The target is Activator of Hsp90 ATPase homologue 1/2-like C-terminal domain-containing protein, and the binder is a designed miniprotein of 71 residues.

Target sequence: MANQLTVNNSIEINAPASKVWDALTNPEKTKIYMFGCEALSNWEIGSELLWQANYEGQDLVFVKGHILNIEPNKKLIYSTFDPNSTIADIPENYLNVTYELADNNGKTILNVSQGDYATVADGQRRYCEALNNGEGWNPILVEIKKLVEEN

Starting binder: MDIFETEEAKEAIKAIKSSKSPEEARQAADDGYDDLVEEERKKGSGSLMFLFFNFFKNLLIFAVKKVEENQ

This is the structural model for those sequences.
């Protein structure tokens, strides 16, 4: 196996998987925990996924990619690329984000993985930054948990 | 909190919009990003800021482009 560099985080949410899934795929909810950005997609394999926000009358795209796999209430894999970076916009420079939802006695375990940093431009340095003290996605996962459990 | 509501974003965008040239706007954006990075280091926070930093940088790039379009 080639070495893989992924950021992995997990959180338990006191809610059924369907509510967690809604928070991951509903743009009104994604904007709450993703810095004001909506996740916009047709939610079908091969469709585009954009993370964007409207600012001063224009839609700013912060991340773009495609849905690679989707199993409602269970699993989502999408590719990501920063369209404003100087890194070449080619498939080799896209990172994947994976969400996995597992039932745990009426609660949901949400697992997030982002990578593979071993295959992208400047990947080792970006990986070390993303792992910084092991926080990775944890602050975002805490906000998702709060959102889902309070609503 | 969304990136548009942070004090760091508001201050940086204000400086960018007050710039009298594209070069001044780009410098204000660089300064705003450096201020954000310094403030986050003081907090001792984890790596969540990596995603936020990228989004913040892209917001500043947009603001600079708006100044350049008005030249």
């Amino acid at each position: 196996m080639a070495n893989q560099l992924t950021v992995n985080n997990s959180i338990e949410i006191n809610a059924p998987a369907s509510k967690v899934w809604d928070a991951l795929t509903n743009p009104e909810k994604t904007k709450i925990y993703m810095f004001g950005c909506e996740a916009l997609s047709n939610w079908e394999i091969g469709s585009e996924l954009l993370w964007q926000a409207n600012y001063e009358g224009q839609d700013l795209v912060f991340v773009k990619g495609h849905i690679l796999n989707i199993e409602p209430n269970k699993k989502l894999i999408y590719s990501t690329f920063d369209p404003n970076s100087t890194i070449a916009d080619i498939p080799e420079n896209y990172l994947n984000v994976t969400y996995e939802l597992a039932d745990n006695n009426g609660k949901t375990i949400l697992n997030v993985s982002q990578g593979d940093y071993a295959t992208v431009a400047d990947g080792q340095r970006r990986y070390c930054e993303a792992l910084n003290n092991g926080e990775g996605w944890n602050p975002i996962l805490v906000e998702i948990k709060k959102l889902v459990e309070e609503n | 909190m969304d990136i548009f509501e942070t004090e760091e974003a508001k201050e940086a965008i204000k400086a960018i919009k007050s710039s009298k040239s594209p070069e001044e706007a780009r410098q204000a954006a660089d300064d705003g990003y450096d201020d954000l990075v310094e403030e986050e280091r003081k907090k001792g926070s984890g790596s969540l800021m990596f995603l936020f930093f990228n989004f913040f940088k892209n917001l500043l790039i947009f603001a600079v482009k708006k100044v350049e379009e008005n030249q």

Every structure and every change in binding described here is computed by a model that scores predicted interfaces; none of it is measured.

Problem: Say we engineer F62L into helix 3 of the starting binder, the best design so far. Predicted gain, loss, or no real change in binding?

Solution: A large predicted loss. Binder F62 lies against target Y55, Q58 and L60. With L62 the model no longer settles on a believable bound arrangement, so there are no new contacts to compare. Leucine is smaller and has no aromatic ring, which probably leaves this patch poorly covered. F62 stays.

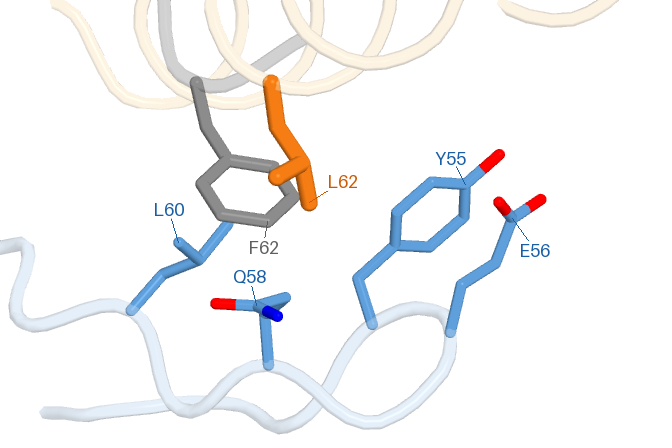
F62L on the binder, old side chain in gray and new one in orange, with target residues Y55, E56, Q58 and L60 in blue. The close-ups each come from a single predicted structure, whose polar contacts are dashed; a bond that most other predictions lack is treated as absent in the text.

Problem: Give a verdict on F55N, also in helix 3: tighter, looser, or the same predicted binding?

Solution: Much looser, by prediction. F55 sits among target F35, C37, F62 and V63, a largely nonpolar group. The model finds no dependable placement for the N55 mutant. Asparagine is small and polar, so it likely offers these neighbors little in return for the lost ring. The starting binder remains the best design so far.

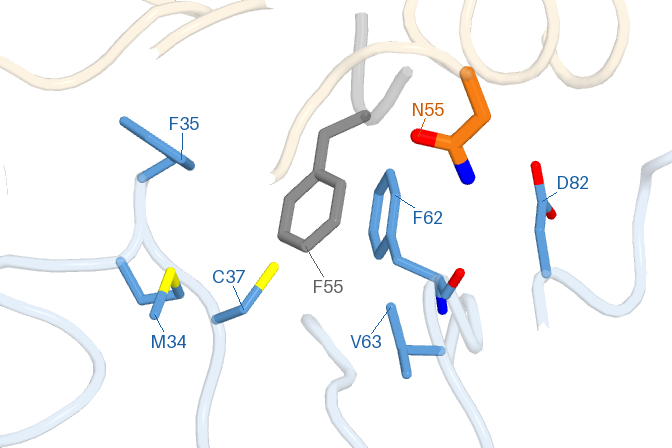
F55N laid onto the earlier design's pose, near target residues M34, F35, C37, F62, V63 and D82.

Problem: I am working through a panel of designs and would appreciate your view: does combining I3L (N-terminal loop), K17A (helix 1) and K66A (helix 3) make the binder stick better?

Solution: No, predicted binding gets much worse. I3 pairs with target F35 through a backbone-to-backbone hydrogen bond, K17 forms a salt bridge with target E56, and K66 only brushes Q58. The mutant yields no trustworthy pose. Alanine carries no charge, so K17A must give up the salt bridge, but the three substitutions come together and the blame can't be divided. None is kept.

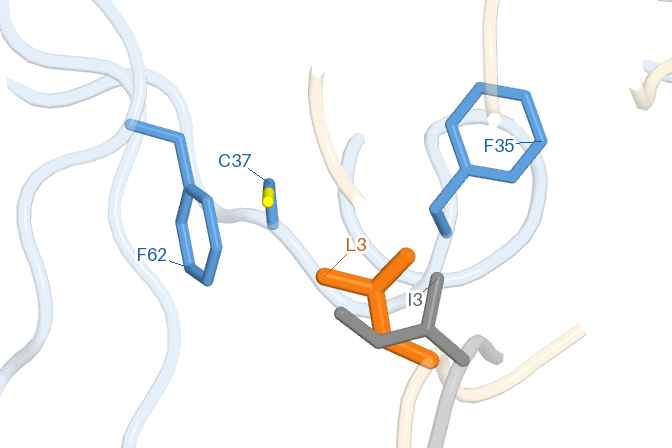
I3L on the binder, with target residues F35, C37 and F62.

Problem: If L51V, F55Y and N58T, all in helix 3, were adopted together, would they be worth keeping for binding?

Solution: No, predicted binding declines with them. V51 trades L51's contact with target W137 for a wider set: N132, G136, W137 and I140. Y55 keeps F35 and F62 but loses C37 and V63. T58 holds the old contacts of N58, including the hydrogen bond to D82. The whole pose also shifts, and I3 loses its backbone hydrogen bond to F35. Tyrosine's added hydroxyl may sit awkwardly in the nonpolar pocket around position 55, though the mutant can't isolate that. The starting binder carries on.

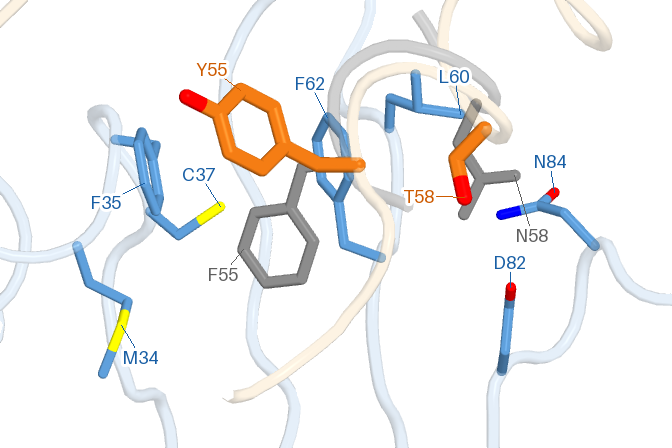
F55Y and N58T on the binder, with target residues M34, F35, C37, L60, F62, D82 and N84.

Problem: Say we engineer D2P, in the N-terminal loop, and F62I, in helix 3, into the binder. Predicted gain, loss, or no real change?

Solution: A large predicted loss. D2 rests on target F35, while F62 covers Y55, Q58 and L60. Neither replacement can be placed with confidence. Isoleucine, like the leucine tried earlier, lacks the aromatic ring, which may matter here, but D2P could contribute too. Both original residues stay.

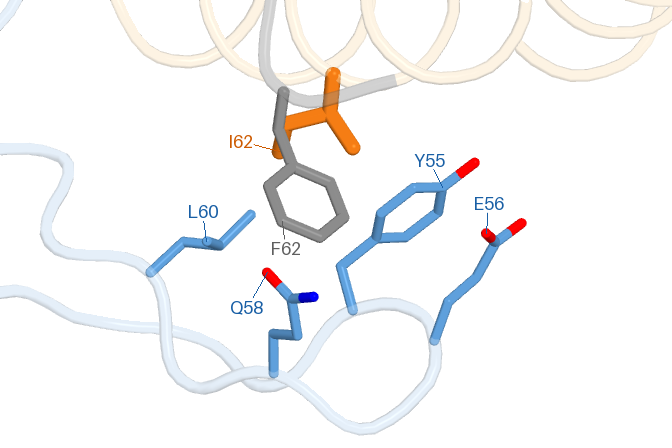
F62I on the binder, with target residues Y55, E56, Q58 and L60.

Problem: Give a verdict on D2N plus F4L, both in the N-terminal loop: tighter, looser, or the same predicted binding?

Solution: About the same. N2 moves from target F35 to neighboring G36. L4 keeps Y55 but drops the contact F4 makes with A53. Leucine is still nonpolar, which may be enough beside Y55. With no clear predicted benefit, the pair isn't carried forward.

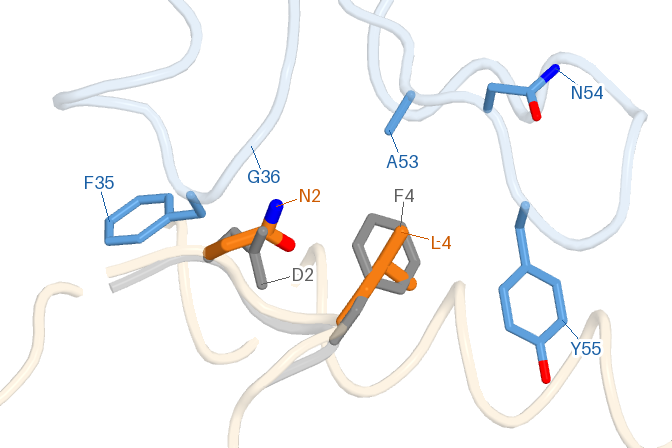
F4L and D2N on the binder, with target residues F35, G36, A53, N54 and Y55.

Problem: Here is another from the panel: does I61V, in helix 3, make the binder stick better to the target?

Solution: No, predicted binding stays roughly where it was. I61 only grazes target N84, and V61 has no lasting contact at all. Valine is just slightly smaller and equally nonpolar, so little is at stake. I61 is retained.

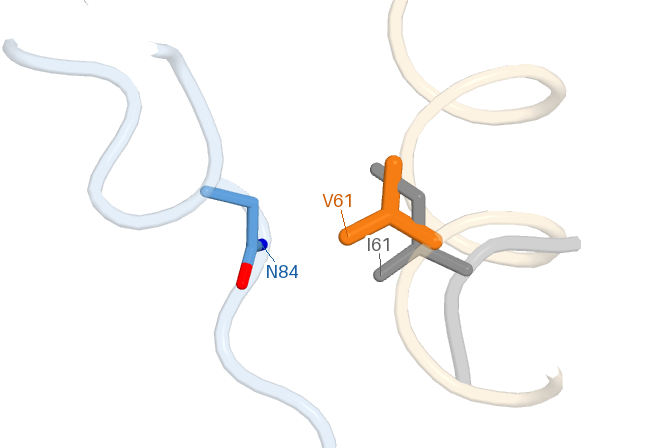
I61V on the binder, with target residue N84.

Problem: If G46K, in the loop before helix 3, were adopted, would it be worth keeping for binding?

Solution: No, predicted binding drops sharply. G46 lies close to target N132 and E135 with only marginal contact. Lysine could in principle be attracted to the acidic E135, yet the model reaches no convincing pose. A long side chain where there was none may simply be too bulky. The glycine stays.

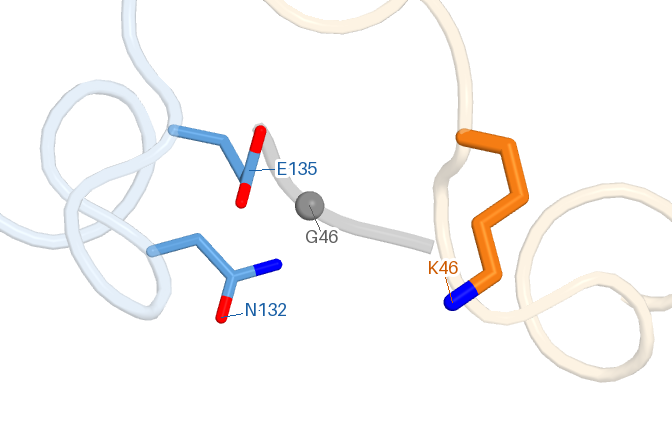
G46K laid onto the earlier design's pose, near target residues N132 and E135.

Problem: Say we engineer L51E into helix 3. Predicted gain, loss, or no real change in binding?

Solution: A large predicted loss. L51 sits against target W137, and the E51 mutant has no reliable bound structure. This is a single substitution, so the result belongs to it alone. A negative charge is probably a poor partner for that broad aromatic side chain. L51 remains.

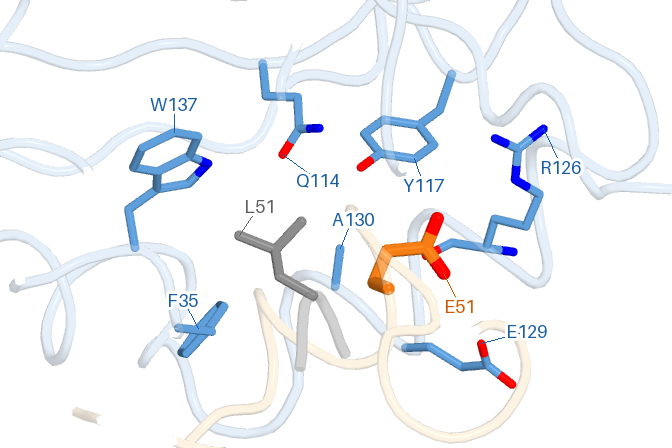
L51E laid onto the earlier design's pose, near target residues F35, Q114, Y117, R126, E129, A130 and W137.

Problem: Give a verdict on D2G and L48M, both in loops, together with F55K in helix 3: tighter, looser, or the same predicted binding?

Solution: Much looser, by prediction. D2 touches target F35, L48 touches F35 and P139, and F55 fills the space among F35, C37, F62 and V63. All three contacts become impossible to judge, because the model commits to no pose. Placing lysine's charge among nonpolar residues is a likely problem, but the mutant doesn't separate it from the others. The starting binder still leads.

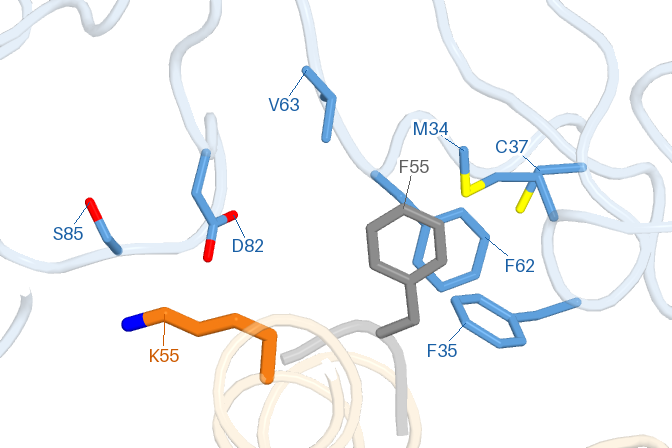
F55K laid onto the earlier design's pose, near target residues M34, F35, C37, F62, V63, D82 and S85.

Problem: Does pairing K17R, in helix 1, with N54F, in helix 3, make the binder stick better to the target?

Solution: Yes, predicted binding improves. R17 preserves the salt bridge with target E56. N54 has no steady contact, whereas F54 reaches target F62, V63 and D82. Some neighbors rearrange: N58 now hydrogen-bonds to N84 instead of D82. The new nonpolar ring beside F62 and V63 plausibly helps, though K17R arrives with it. Both substitutions carry forward in the new best design so far.

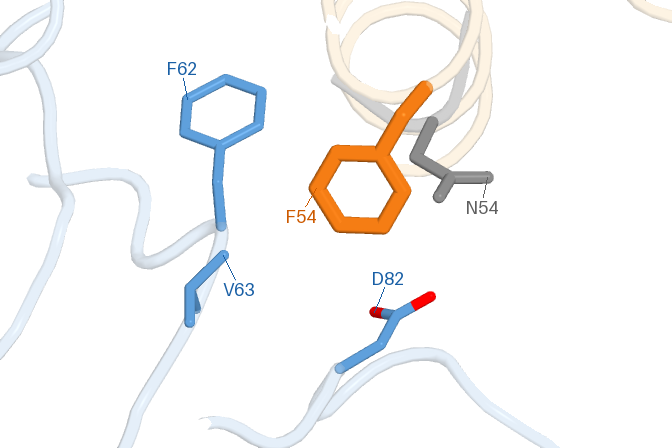
N54F on the binder, with target residues F62, V63 and D82.

Problem: If I3V, in the N-terminal loop, and F55W, in helix 3, were adopted on this updated binder, would they be worth keeping for binding?

Solution: No, predicted binding declines with them. V3 keeps the backbone hydrogen bond to target F35. W55 retains F35, C37 and F62, gives up M34, and adds W51 and V63. Meanwhile, binder F62 loses its contacts with target F62 and N84. Tryptophan's greater size may disturb the fit, but the two substitutions aren't tested apart. Neither is kept.

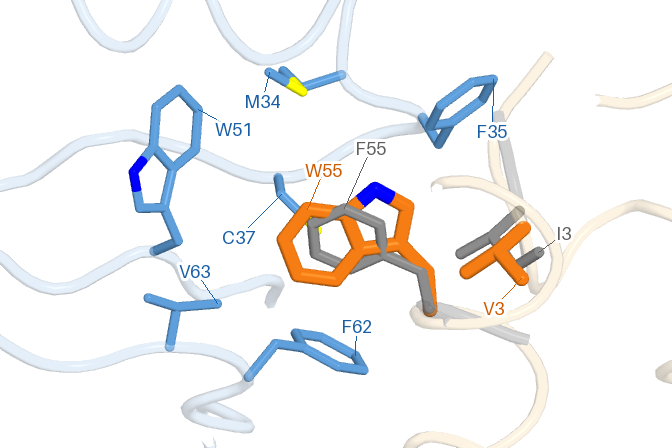
F55W and I3V on the binder, with target residues M34, F35, C37, W51, F62 and V63.

Problem: Say we engineer F52L and K66L, both in helix 3, into the binder. Predicted gain, loss, or no real change?

Solution: A predicted loss. L52 still rests on target F35, and L66 still just grazes Q58. Elsewhere, binder F62 gains Q58 but loses target F62 and N84, while F4 and L51 each gain a neighbor. These mixed contacts don't clearly explain the decline. F52 and K66 stay.

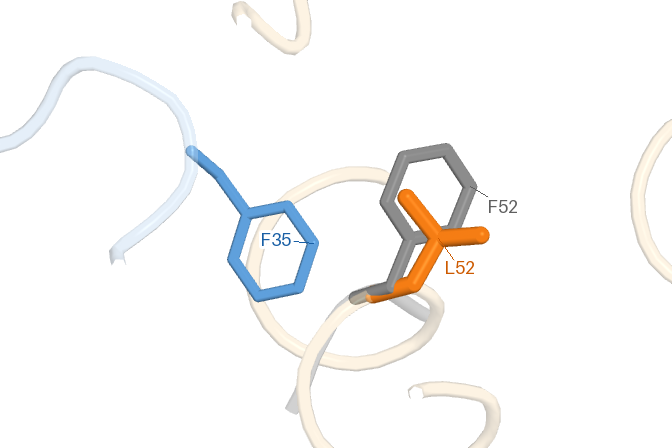
F52L on the binder, with target residue F35.

Problem: Give a verdict on D2E and L48Q, in loops, plus F55M, in helix 3: tighter, looser, or the same predicted binding?

Solution: Looser, by prediction. E2 presses more firmly on target F35 and G36 than D2 does, and Q48 is as marginal beside N132 as L48. M55 keeps F35, C37 and F62 but loses M34. L51 also swaps W137 for I140. Losing the aromatic ring at position 55 may cost something, though three substitutions share the result. None carries forward.

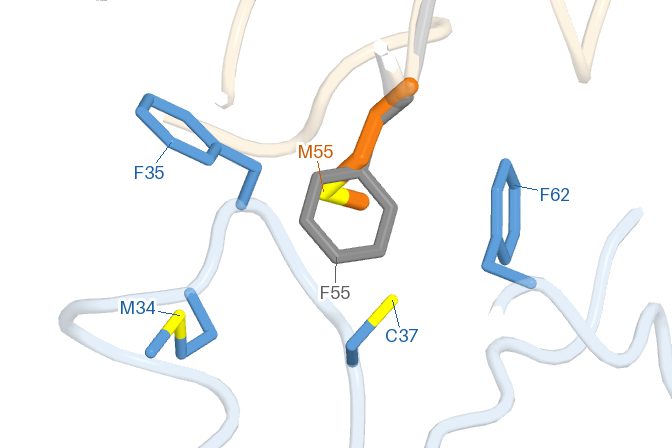
F55M on the binder, with target residues M34, F35, C37 and F62.

Problem: One more view, please: does L51M, in helix 3, make the binder stick better to the target?

Solution: Yes, predicted binding improves, and this substitution stands alone. L51 touches target M34 and W137; M51 keeps W137, leaves M34, and adds F35 and I140. Methionine's longer, flexible, nonpolar side chain probably suits this surface. M51 joins the best design so far.

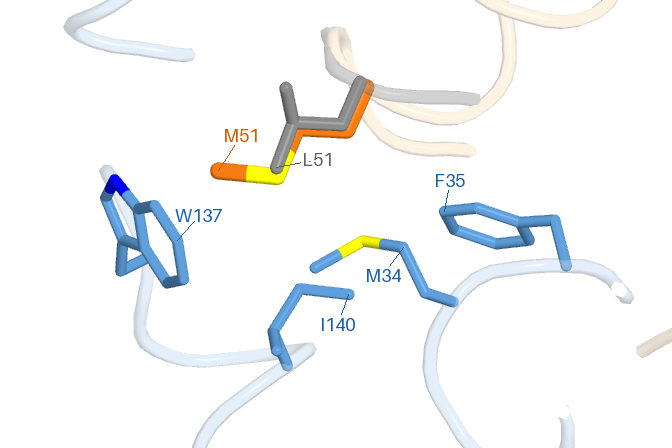
L51M on the binder, with target residues M34, F35, W137 and I140.

Problem: If L48F and M49S, in the loop leading into helix 3, and M51Q, in the helix itself, were adopted together, would they be worth keeping for binding?

Solution: Yes, predicted binding improves with them. Position 48 goes from no steady contact to a hydrogen bond between its backbone and target N132. S49 keeps P139 but loses F35 and I140. Q51 keeps I140, regains M34, and gives up F35 and W137. F50 also loses its own backbone hydrogen bond to N132. On balance the contacts don't explain the gain, and no single substitution can claim it. All three are kept.

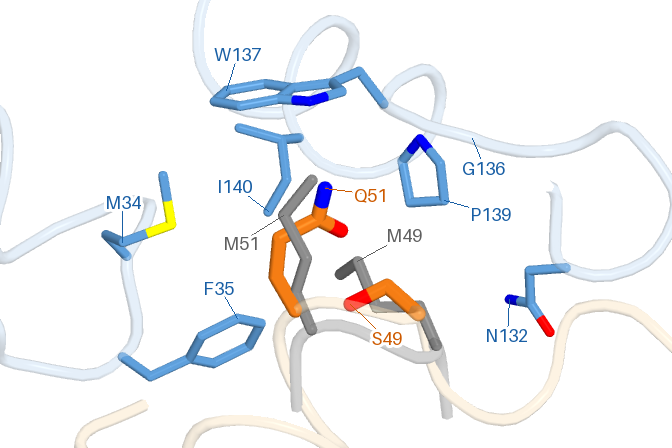
M51Q and M49S on the binder, with target residues M34, F35, N132, G136, W137, P139 and I140.

That last mutant is the best design overall, predicted to bind far better than the starting binder. It carries K17R, L48F, M49S, L51Q and N54F.

Final binder: MDIFETEEAKEAIKAIRSSKSPEEARQAADDGYDDLVEEERKKGSGSFSFQFFFFFKNLLIFAVKKVEENQ

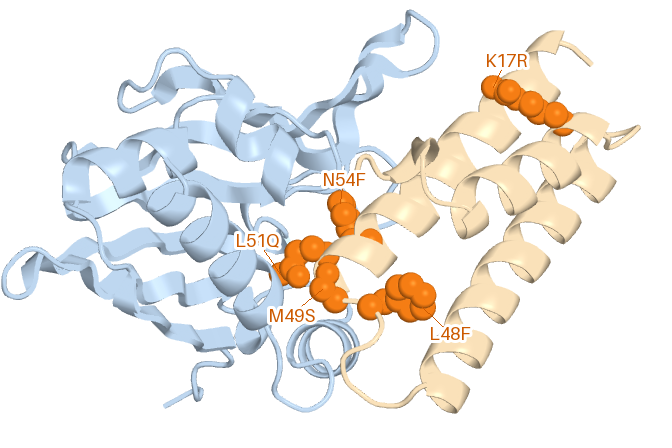
The whole final complex, target in pale blue and binder in pale orange, with side chains that differ from the start as orange spheres.

What does this target want from a binder? The predictions favor a helix 3 rich in aromatic residues. Position 62 wants phenylalanine: leucine alone fares far worse, and isoleucine does too in company with D2P. Position 55 also favors phenylalanine, facing M34, F35, C37 and F62. Asparagine alone is a large setback there, and mutants carrying lysine, tyrosine, tryptophan or methionine all decline, though never in isolation. Phenylalanine at 54 looks useful beside F62 and V63, with the caveat that it comes with K17R.

Position 51 is more permissive. Methionine beats leucine by itself, and glutamine appears in the final design, but glutamate is best avoided. At position 17, a positive charge can pair with E56. At 58, asparagine offers a hydrogen bond to N84. In the N-terminal loop, I3 contributes through its backbone, and a nonpolar residue at 4 suits Y55. Finally, the predictions favor leaving G46 as glycine rather than adding a lysine there.